The target is an Archease domain-containing protein from Flexistipes.

Target sequence: MNDYEIIDTTADTGVNAKGSDLTDLCRNLLRGFYCIAFDKKAYVFNQVEYSNLKTLTFENPEDLIFSLLNEAVYLLYTKNSLIYPVSISGNEVKYSIFKNTEYIETEIKAATKHKLSVKKTGENFEAVVILDL

Starting minibinder sequence: GLTYGGREVKIREVEYQMADDYGEPASIEIFLYDADDDDEDAEPIAPLNFTFPEEKAYKAFEKALEAIAAAQQ

Modelled complex:
């Protein structure tokens, strides 16, 4: 499996991603999210700005994914802005926010709890998140 | 160490699934392997699935799994 893949079945649209740590997992989930939002086959973060850092507190990896992707929805569709996870320490993720320059092709209403899962194998992660379009 | 069915086992993989808004409870699936089997291609002896109607029990189980993982290092 690539670092992320788009889920596009009759019933579900979403992202299946893997990561070598929790930060990497979150970045790859967001790459899939942006692929869907921008209707692209692949997405690579570019021109990331690090001067506008924010912190989000989470209870566990599944809560992190749910919270961070819904923050991405809010930022993209209300502020035309992208989110980039910078680092994770304890139960806090630091992330940067910067302006979007892509054309938004697809409305994503929310990341859902439906089938939201995280699999941990040693230090490696794999996750599934289903999006409400 | 952990035992299951009279065998010494280890946990290599854990899958966490969030409770949803349609009544599905949170669940944790653990994948048990023979304690002496280091083969990456090994099949698990058994998956064990646990469901948690209450968040408190889910968090307590998750914490116990973190402690087990630390002890396996």
């Amino acid at each position: 499996m690539n670092d992320y893949e788009i889920i596009d079945t009759t019933a579900d649209t979403g992202v299946n991603a893997k990561g070598s740590d929790l930060t990497d997992l979150c970045r790859n989930l967001l790459r899939g999210f942006y692929c869907i939002a921008f209707d692209k086959k692949a997405y690579v973060f570019n021109q990331v700005e690090y001067s506008n850092l924010k912190t989000l507190t989470f209870e566990n990896p599944e809560d992190l994914i749910f919270s961070l992707l819904n923050e991405a929805v809010y930022l993209l569709y209300t502020k035309n802005s992208l989110i980039y996870p910078v680092s994770i320490s304890g139960n806090e993720v630091k992330y940067s926010i910067f302006k979007n320059t892509e054309y938004i092709e697809t409305e994503i209403k929310a990341a859902t709890k439906h089938k939201l899962s995280v699999k941990k194998t040693g230090e490696n992660f794999e996750a599934v998140v289903i999006l409400d379009l | 160490g952990l035992t299951y069915g009279g065998r010494e086992v280890k946990i290599r993989e854990v899958e966490y699934q969030m409770a949803d808004d349609y009544g599905e409870p949170a669940s944790i699936e653990i994948f048990l392997y023979d304690a002496d089997d280091d083969d990456e291609d090994a099949e698990p002896i058994a998956p064990l699935n646990f469901t948690f109607p209450e968040e408190k029990a889910y968090k307590a189980f998750e914490k116990a799994l973190e402690a087990i993982a630390a002890a396996q290092q």

All structures and effects on binding are computed rather than measured, so they may be mistaken.

## Step 1: E62Q

Binder Glu62, in the helix, rests against and hydrogen-bonds to target Asn60, close to the like charge of the target's own Glu62. E62Q is predicted to stabilize the complex and enters the working design. Gln62 keeps the Asn60 contacts and adds a hydrogen bond to target Glu62, while binder Met18 gains contact with target Asp63. The neutral amide probably helps by replacing charge repulsion with a hydrogen bond at the same reach.

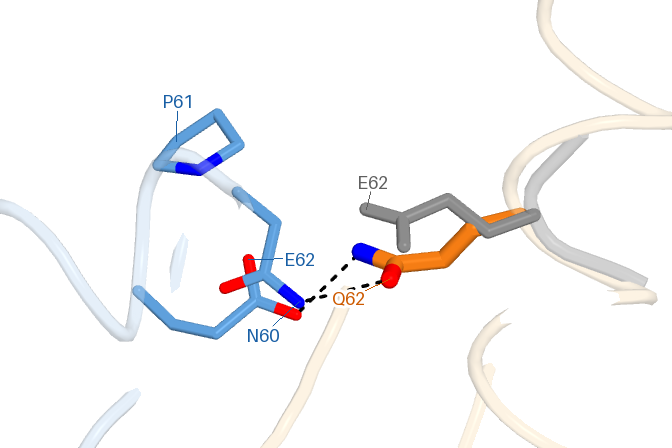
E62Q with the old side chain in gray, the new one in orange, and target Asn60, Pro61 and Glu62 in blue. Dashes in these pictures mark polar contacts in a single prediction; the text follows the consensus of the predictions, so the two can differ.

## Step 2: E15D

E15D shortens a side chain on the binder's first strand that lies against target Lys119. The mutation is predicted to destabilize the complex and is dropped. Asp15 still touches Lys119, but binder Met18 loses target Asp63. With one less methylene, aspartate may offer less nonpolar surface to the lysine's hydrocarbon stem.

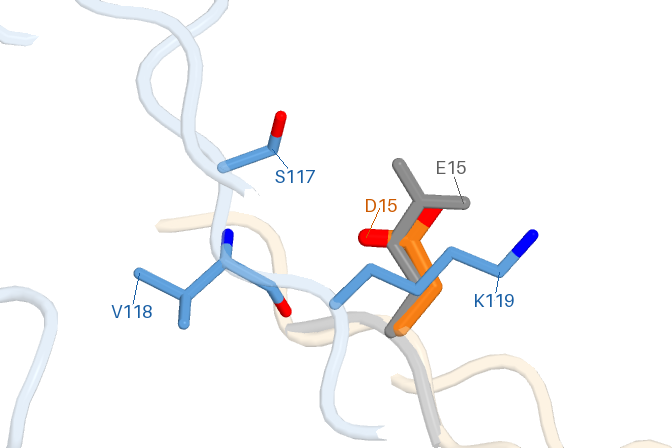
E15D beside target Ser117, Val118 and Lys119.

## Step 3: A19T

Binder Ala19, in a loop, only grazes target Lys113. A19T is predicted to destabilize the complex, so alanine stays. Thr19 makes no better contact, and neighboring Met18 loses its packing against target Asp63 and Phe66. The larger side chain may disturb the loop that positions the methionine.

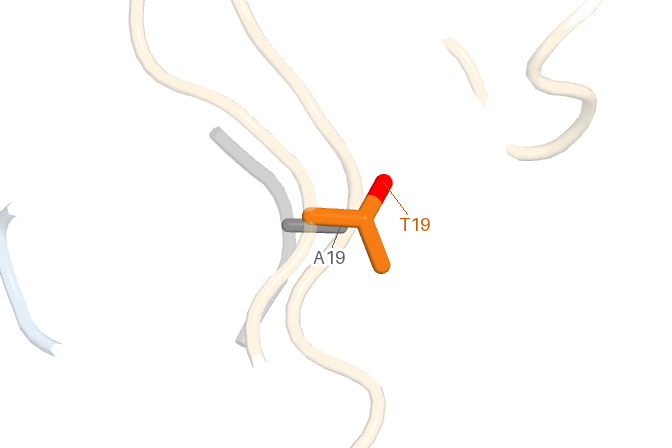
A19T, with no target residue near enough to be drawn.

## Step 4: Y16H

Y16H changes the ring of binder Tyr16, whose backbone hydrogen-bonds to that of target Val118. Predicted stability is essentially unchanged, and the working design keeps tyrosine. His16 makes the same backbone bond, which may explain why the exchange is tolerated.

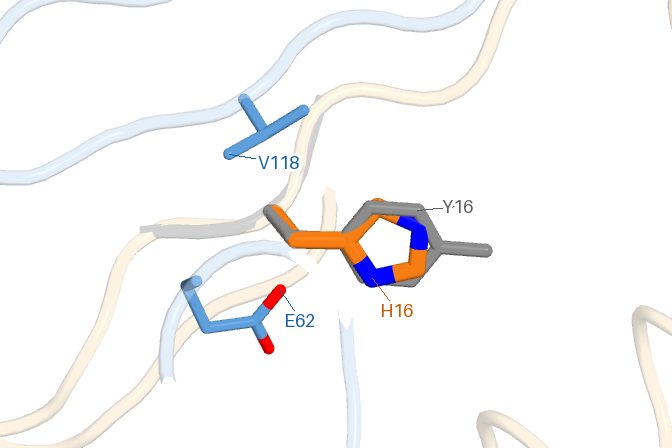
Y16H with target Glu62 and Val118.

## Step 5: D21H

In the working design, binder loop residue Asp21 is in marginal contact with target Lys113. D21H is predicted to destabilize the complex and is set aside. His21 has no lasting target contact. Binder Tyr22 gains target His114, but binder Met18 loses target Asp63 and Phe66, and binder Lys59 no longer rests against target Glu59. Removing a negative charge near Lys113 may loosen the loop.

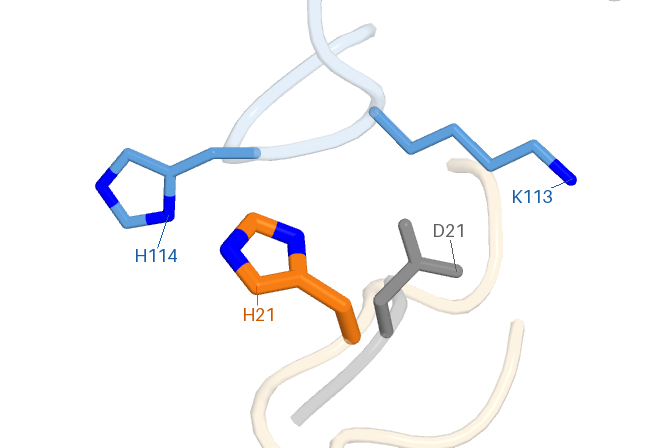
D21H near target Lys113 and His114.

## Step 6: E15I

E15I replaces the binder glutamate lying against target Lys119 with a branched hydrocarbon. It is predicted to stabilize the complex and is carried forward. Ile15 touches the same lysine, and plausibly covers its stem better while favoring the strand conformation. Binder Met18 loses target Asp63 here too, so that loss alone is unlikely to explain the earlier setbacks.

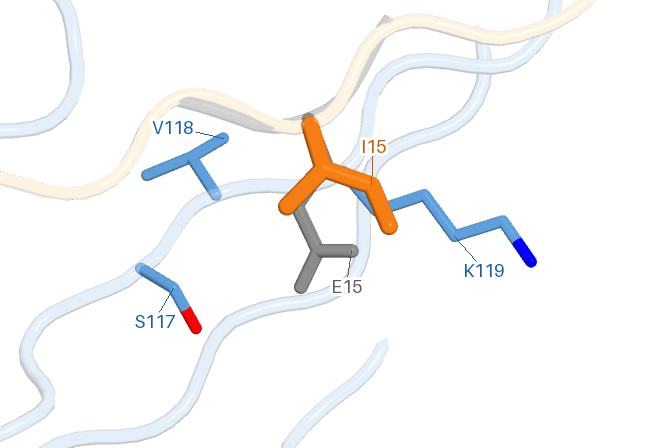
E15I beside target Ser117, Val118 and Lys119.

## Step 7: Q17R

Binder Gln17, on the first strand, sits against target Ser117. Q17R leaves the predicted stability about where it was and is not adopted. Arg17 only brushes target Leu116 and Ser117, while binder Tyr16 gains contact with target Glu62. The loss and gain may offset each other.

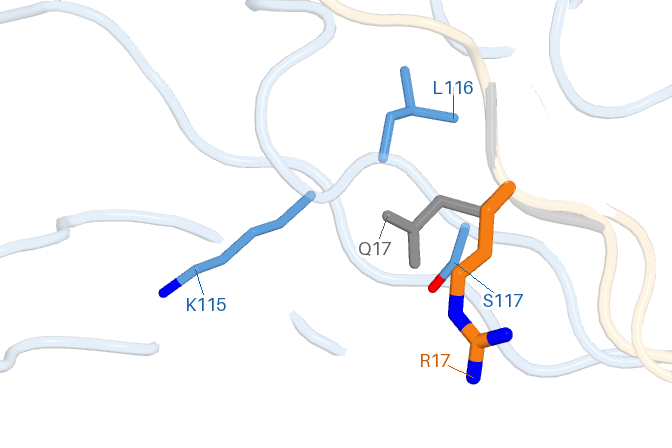
Q17R with target Lys115, Leu116 and Ser117.

## Step 8: A19E

A19E puts an acid where binder Ala19 skims target Lys113. The prediction is a destabilized complex, and the mutation is dropped. Glu19 forms no salt bridge with Lys113, and binder Asp20 loses its contact with that lysine. As with threonine, a larger residue here seems to unsettle its loop neighbors.

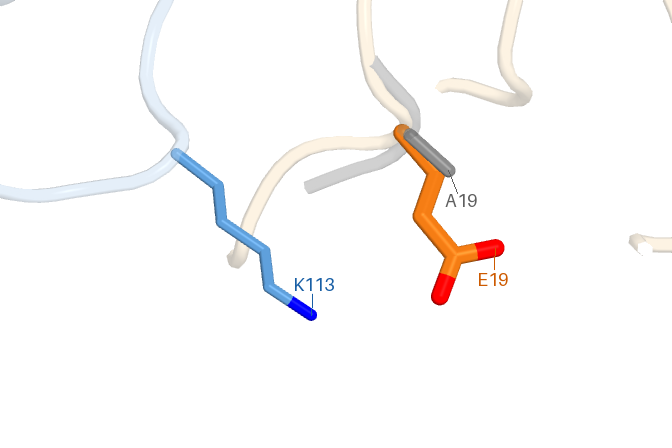
A19E near target Lys113.

## Step 9: E13Q and I15H

Binder Glu13 lies against target Lys119 and Thr121, and binder Ile15 against Lys119. Together, E13Q and I15H are predicted to destabilize the complex greatly, and neither is kept. Gln13 trades its packing for a hydrogen bond to Thr121, His15 still meets Lys119, and binder Gln73 gains a hydrogen bond to target Glu123. Losing both an acid and a hydrocarbon around Lys119 may be the cost, but the two effects cannot be separated.

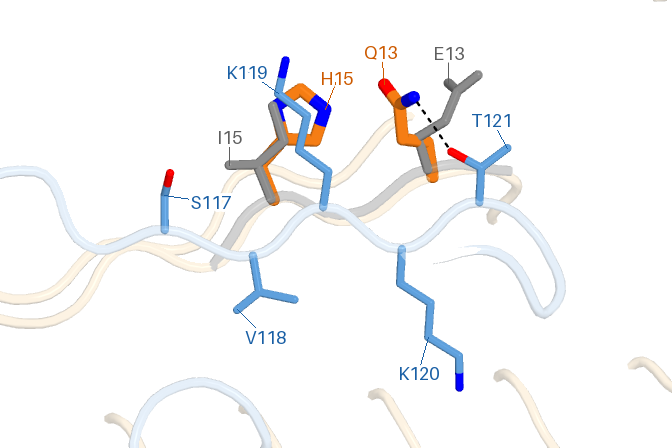
E13Q and I15H along target Ser117 to Thr121.

## Step 10: M18Q

Binder Met18 nestles among target Glu62, Phe66, Lys113 and Leu116, and shares a backbone hydrogen bond with Leu116. M18Q is predicted to destabilize the complex strongly, so methionine remains. Gln18 keeps the backbone bond but loses Phe66 and Lys113, and binder Asp20 also parts from Lys113. A polar amide of similar length is probably a poor match for a site lined by phenylalanine and leucine.

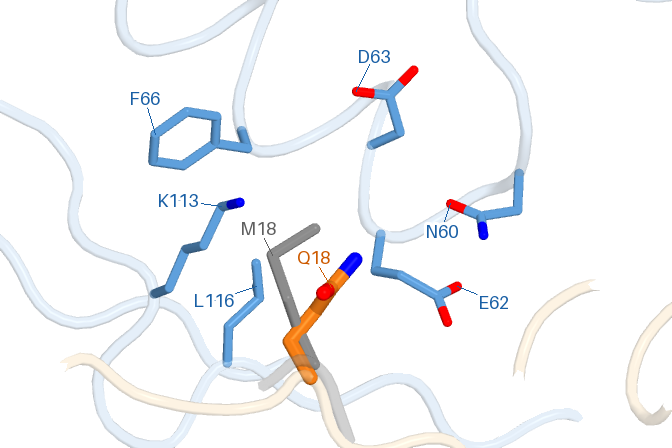
M18Q among target Asn60, Glu62, Asp63, Phe66, Lys113 and Leu116.

## Step 11: I15V and Y16R

I15V trims the binder side chain on target Lys119, and Y16R replaces the residue whose backbone pairs with target Val118. A large destabilization is predicted, and the pair is discarded. Both contacts persist, and Arg16 adds packing and a salt bridge with target Glu62. However, binder Gln62 loses its hydrogen bond to that glutamate, and binder Glu66 its salt bridge with target Lys120. Arginine may displace the helix's contacts, though valine could also contribute.

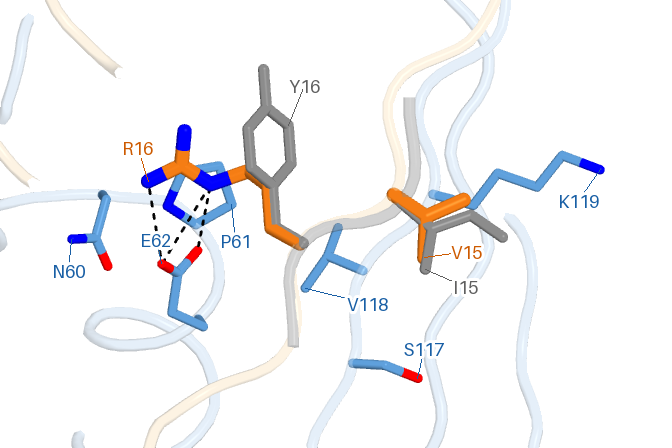
I15V and Y16R with target Asn60 to Glu62 and Ser117 to Lys119.

## Step 12: Q62E

Binder Gln62 hydrogen-bonds to target Asn60 and Glu62. The reversion Q62E is predicted to destabilize the complex and is not retained. The glutamate keeps Asn60 but again faces a like charge, and binder Glu66 loses its salt bridge with target Lys120. This supports the repulsion inferred in step 1.

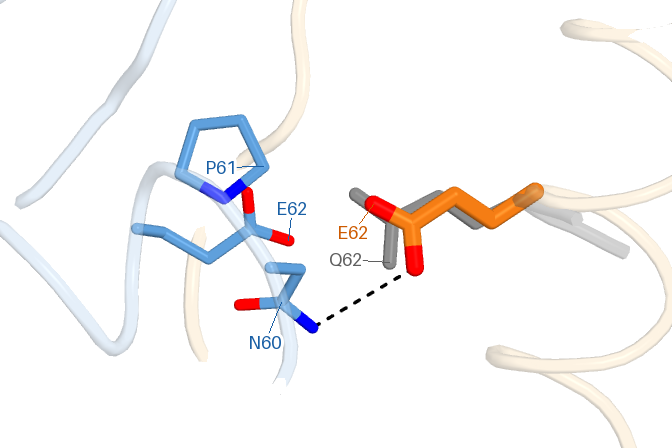
Q62E beside target Asn60, Pro61 and Glu62.

## Step 13: E13H

E13H replaces the binder acid resting on target Lys119 and Thr121. It is predicted to destabilize the complex, leaving Glu13 in place. His13 touches both residues, so the contacts do not explain the result. Loss of a longer-range attraction to the target's lysines is one possibility.

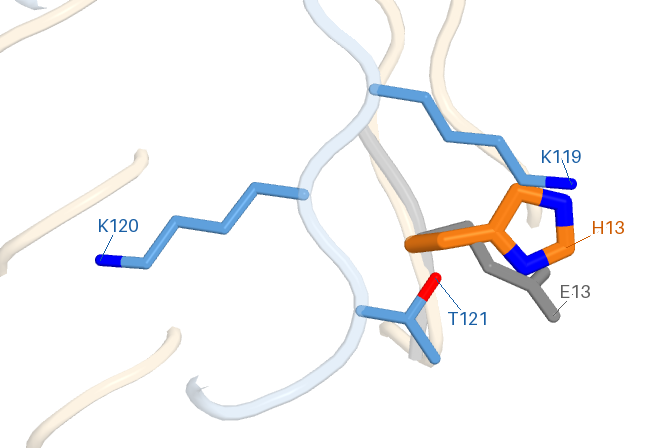
E13H with target Lys119, Lys120 and Thr121.

## Step 14: Q62N

Q62N shortens the binder amide that bridges target Asn60 and Glu62. The complex is predicted to be destabilized, and glutamine stays. Asn62 scarcely reaches either partner, although binder Glu55 is no longer close to the like charge of target Glu59. The position appears to need glutamine's length as well as its neutrality.

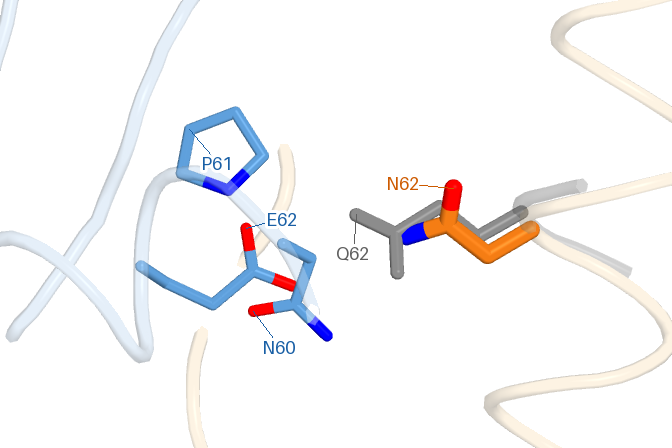
Q62N beside target Asn60, Pro61 and Glu62.

## Step 15: Y58N

Binder Tyr58, in the helix, leans on target Glu62 and hydrogen-bonds to it. Y58N is predicted to destabilize the complex severely and is rejected. The variant cannot be placed reliably on the target, so its contacts are unknown. Asparagine is probably too short to replace either the ring's packing or the hydroxyl's bond.

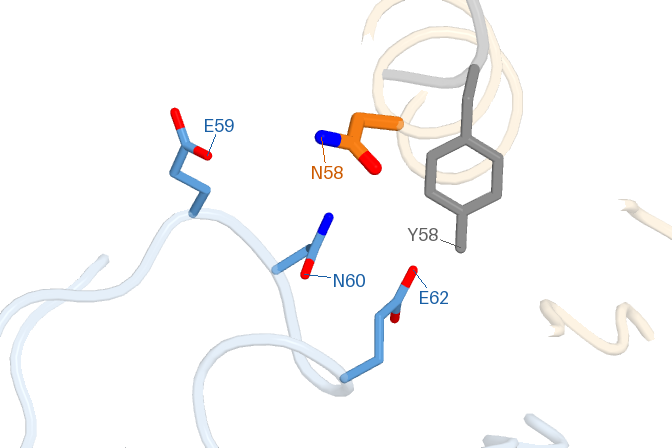
Y58N laid onto the working design's pose, with target Glu59, Asn60 and Glu62.

## Step 16: Q17R and A69I

Binder Gln17 touches target Ser117, whereas Ala69, in the binder helix, has no persistent target contact. Q17R with A69I is predicted to stabilize the complex, and both join the working design. Arg17 grazes target Leu116 and Ser117, and Ile69 finds no regular partner on the target. Binder Tyr16 gains contact with target Glu62, and binder Lys59 forms a salt bridge with target Asp63, which also comes near the like-charged binder Glu55. Since Q17R alone made little difference, Ile69 may adjust how the helix sits, either by itself or together with Arg17.

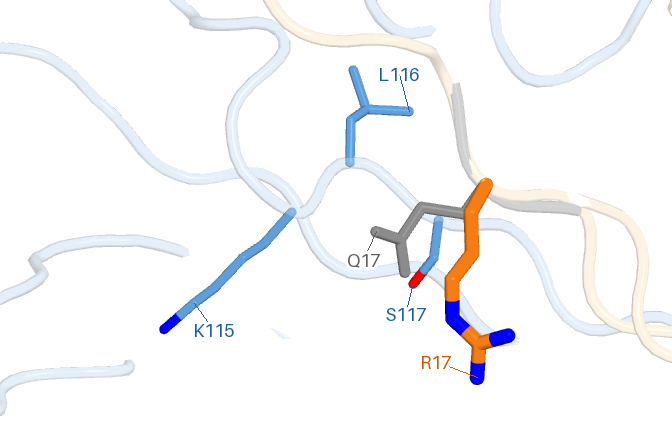
Q17R with target Lys115, Leu116 and Ser117.

## Step 17: Q62E

In the updated working design, binder Gln62 still bonds to target Asn60 and Glu62. Q62E is again predicted to destabilize the complex and is dropped. The acid holds Asn60 but loses the bond to target Glu62, and target Asp63 is no longer engaged by binder Lys59 or close to binder Glu55. Repulsion between the two Glu62 residues remains the likely cause.

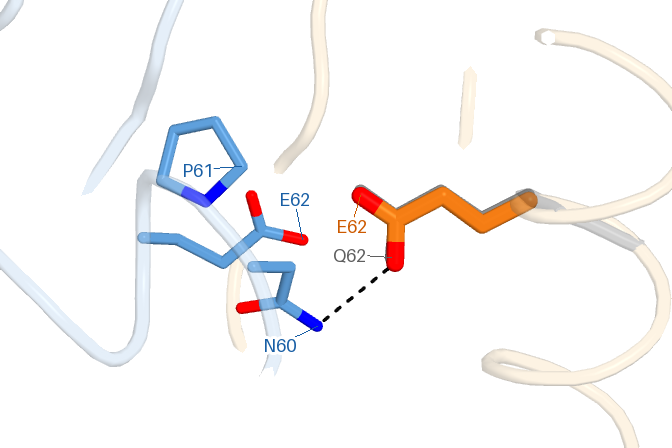
Q62E with target Asn60, Pro61 and Glu62.

## Step 18: E13V

E13V places a small hydrocarbon where binder Glu13 meets target Lys119 and Thr121. It is predicted to destabilize the complex sharply and is not kept. No dependable arrangement of the two chains emerges. Taken with E13H, this suggests that position 13 favors a long, acidic side chain.

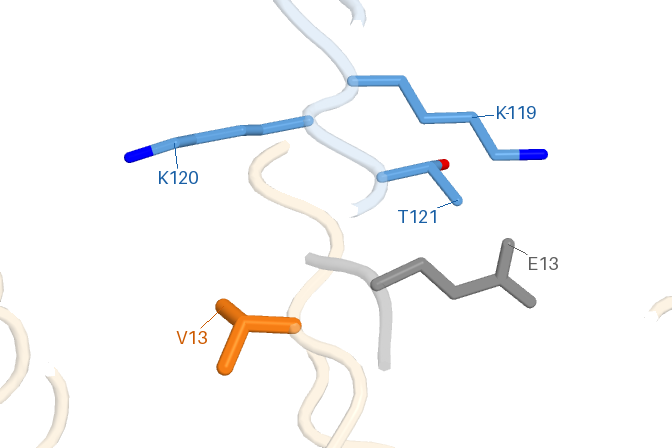
E13V laid onto the working design's pose, with target Lys119, Lys120 and Thr121.

## Step 19: V14W and I15D

Binder Val14 pairs its backbone with target Lys120, and binder Ile15 covers target Lys119. V14W with I15D is predicted to destabilize the complex greatly, and the working design is unchanged. The modelled placement is too uncertain to assign contacts. Tryptophan's bulk and aspartate's low strand propensity could each disrupt the pairing, and their shares are unresolved.

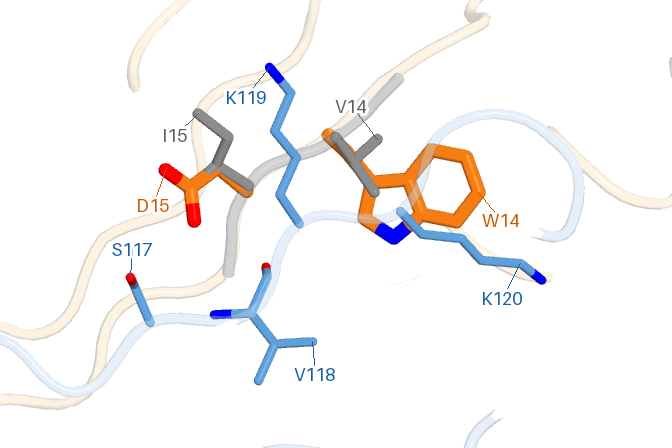
V14W and I15D with target Ser117 to Lys120.

## Final design

The best design comes from step 16 and carries E15I, Q17R, E62Q and A69I. It is predicted to form a far more stable complex than the starting design, with a confidently modelled interface.

Final sequence: GLTYGGREVKIREVIYRMADDYGEPASIEIFLYDADDDDEDAEPIAPLNFTFPEEKAYKAFQKALEAIIAAQQ

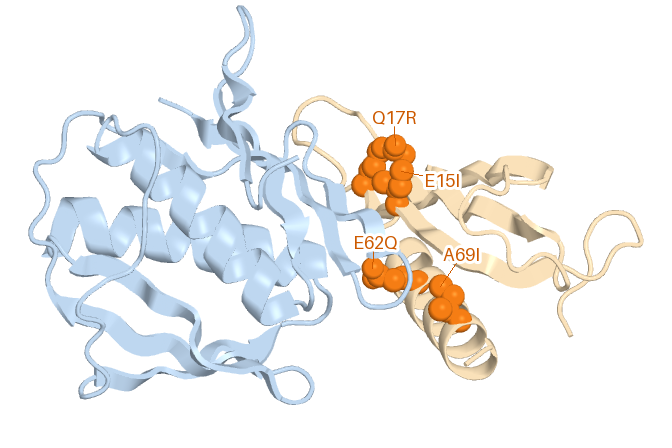
The final complex, with the target in pale blue, the binder in pale orange and the mutated side chains as orange spheres.

## What the target favors

The predictions favor a binder that pairs with the target's strand, through backbone hydrogen bonds from binder positions 14, 16 and 18 to target Lys120, Val118 and Leu116. Around target Lys119, they prefer glutamate at binder position 13 and hydrophobic isoleucine at 15. Position 18 is best served by nonpolar methionine reaching target Phe66, with small Ala19 and acidic Asp21 in the same binder loop. Histidine at 16 and arginine at 17 are tolerated.

Against the target's acidic patch from Glu59 to Asp63, the predictions favor long hydrogen-bond donors on the binder helix, namely Tyr58 and Gln62, with Lys59 supplying salt bridges. They argue against an acid or a shorter amide at binder position 62, a small polar residue at 58, a polar one at 18, aspartate at 15, larger residues at 19, and removing the acid at 13. A new salt bridge or hydrogen bond is not expected to guarantee a gain when existing contacts are lost with it.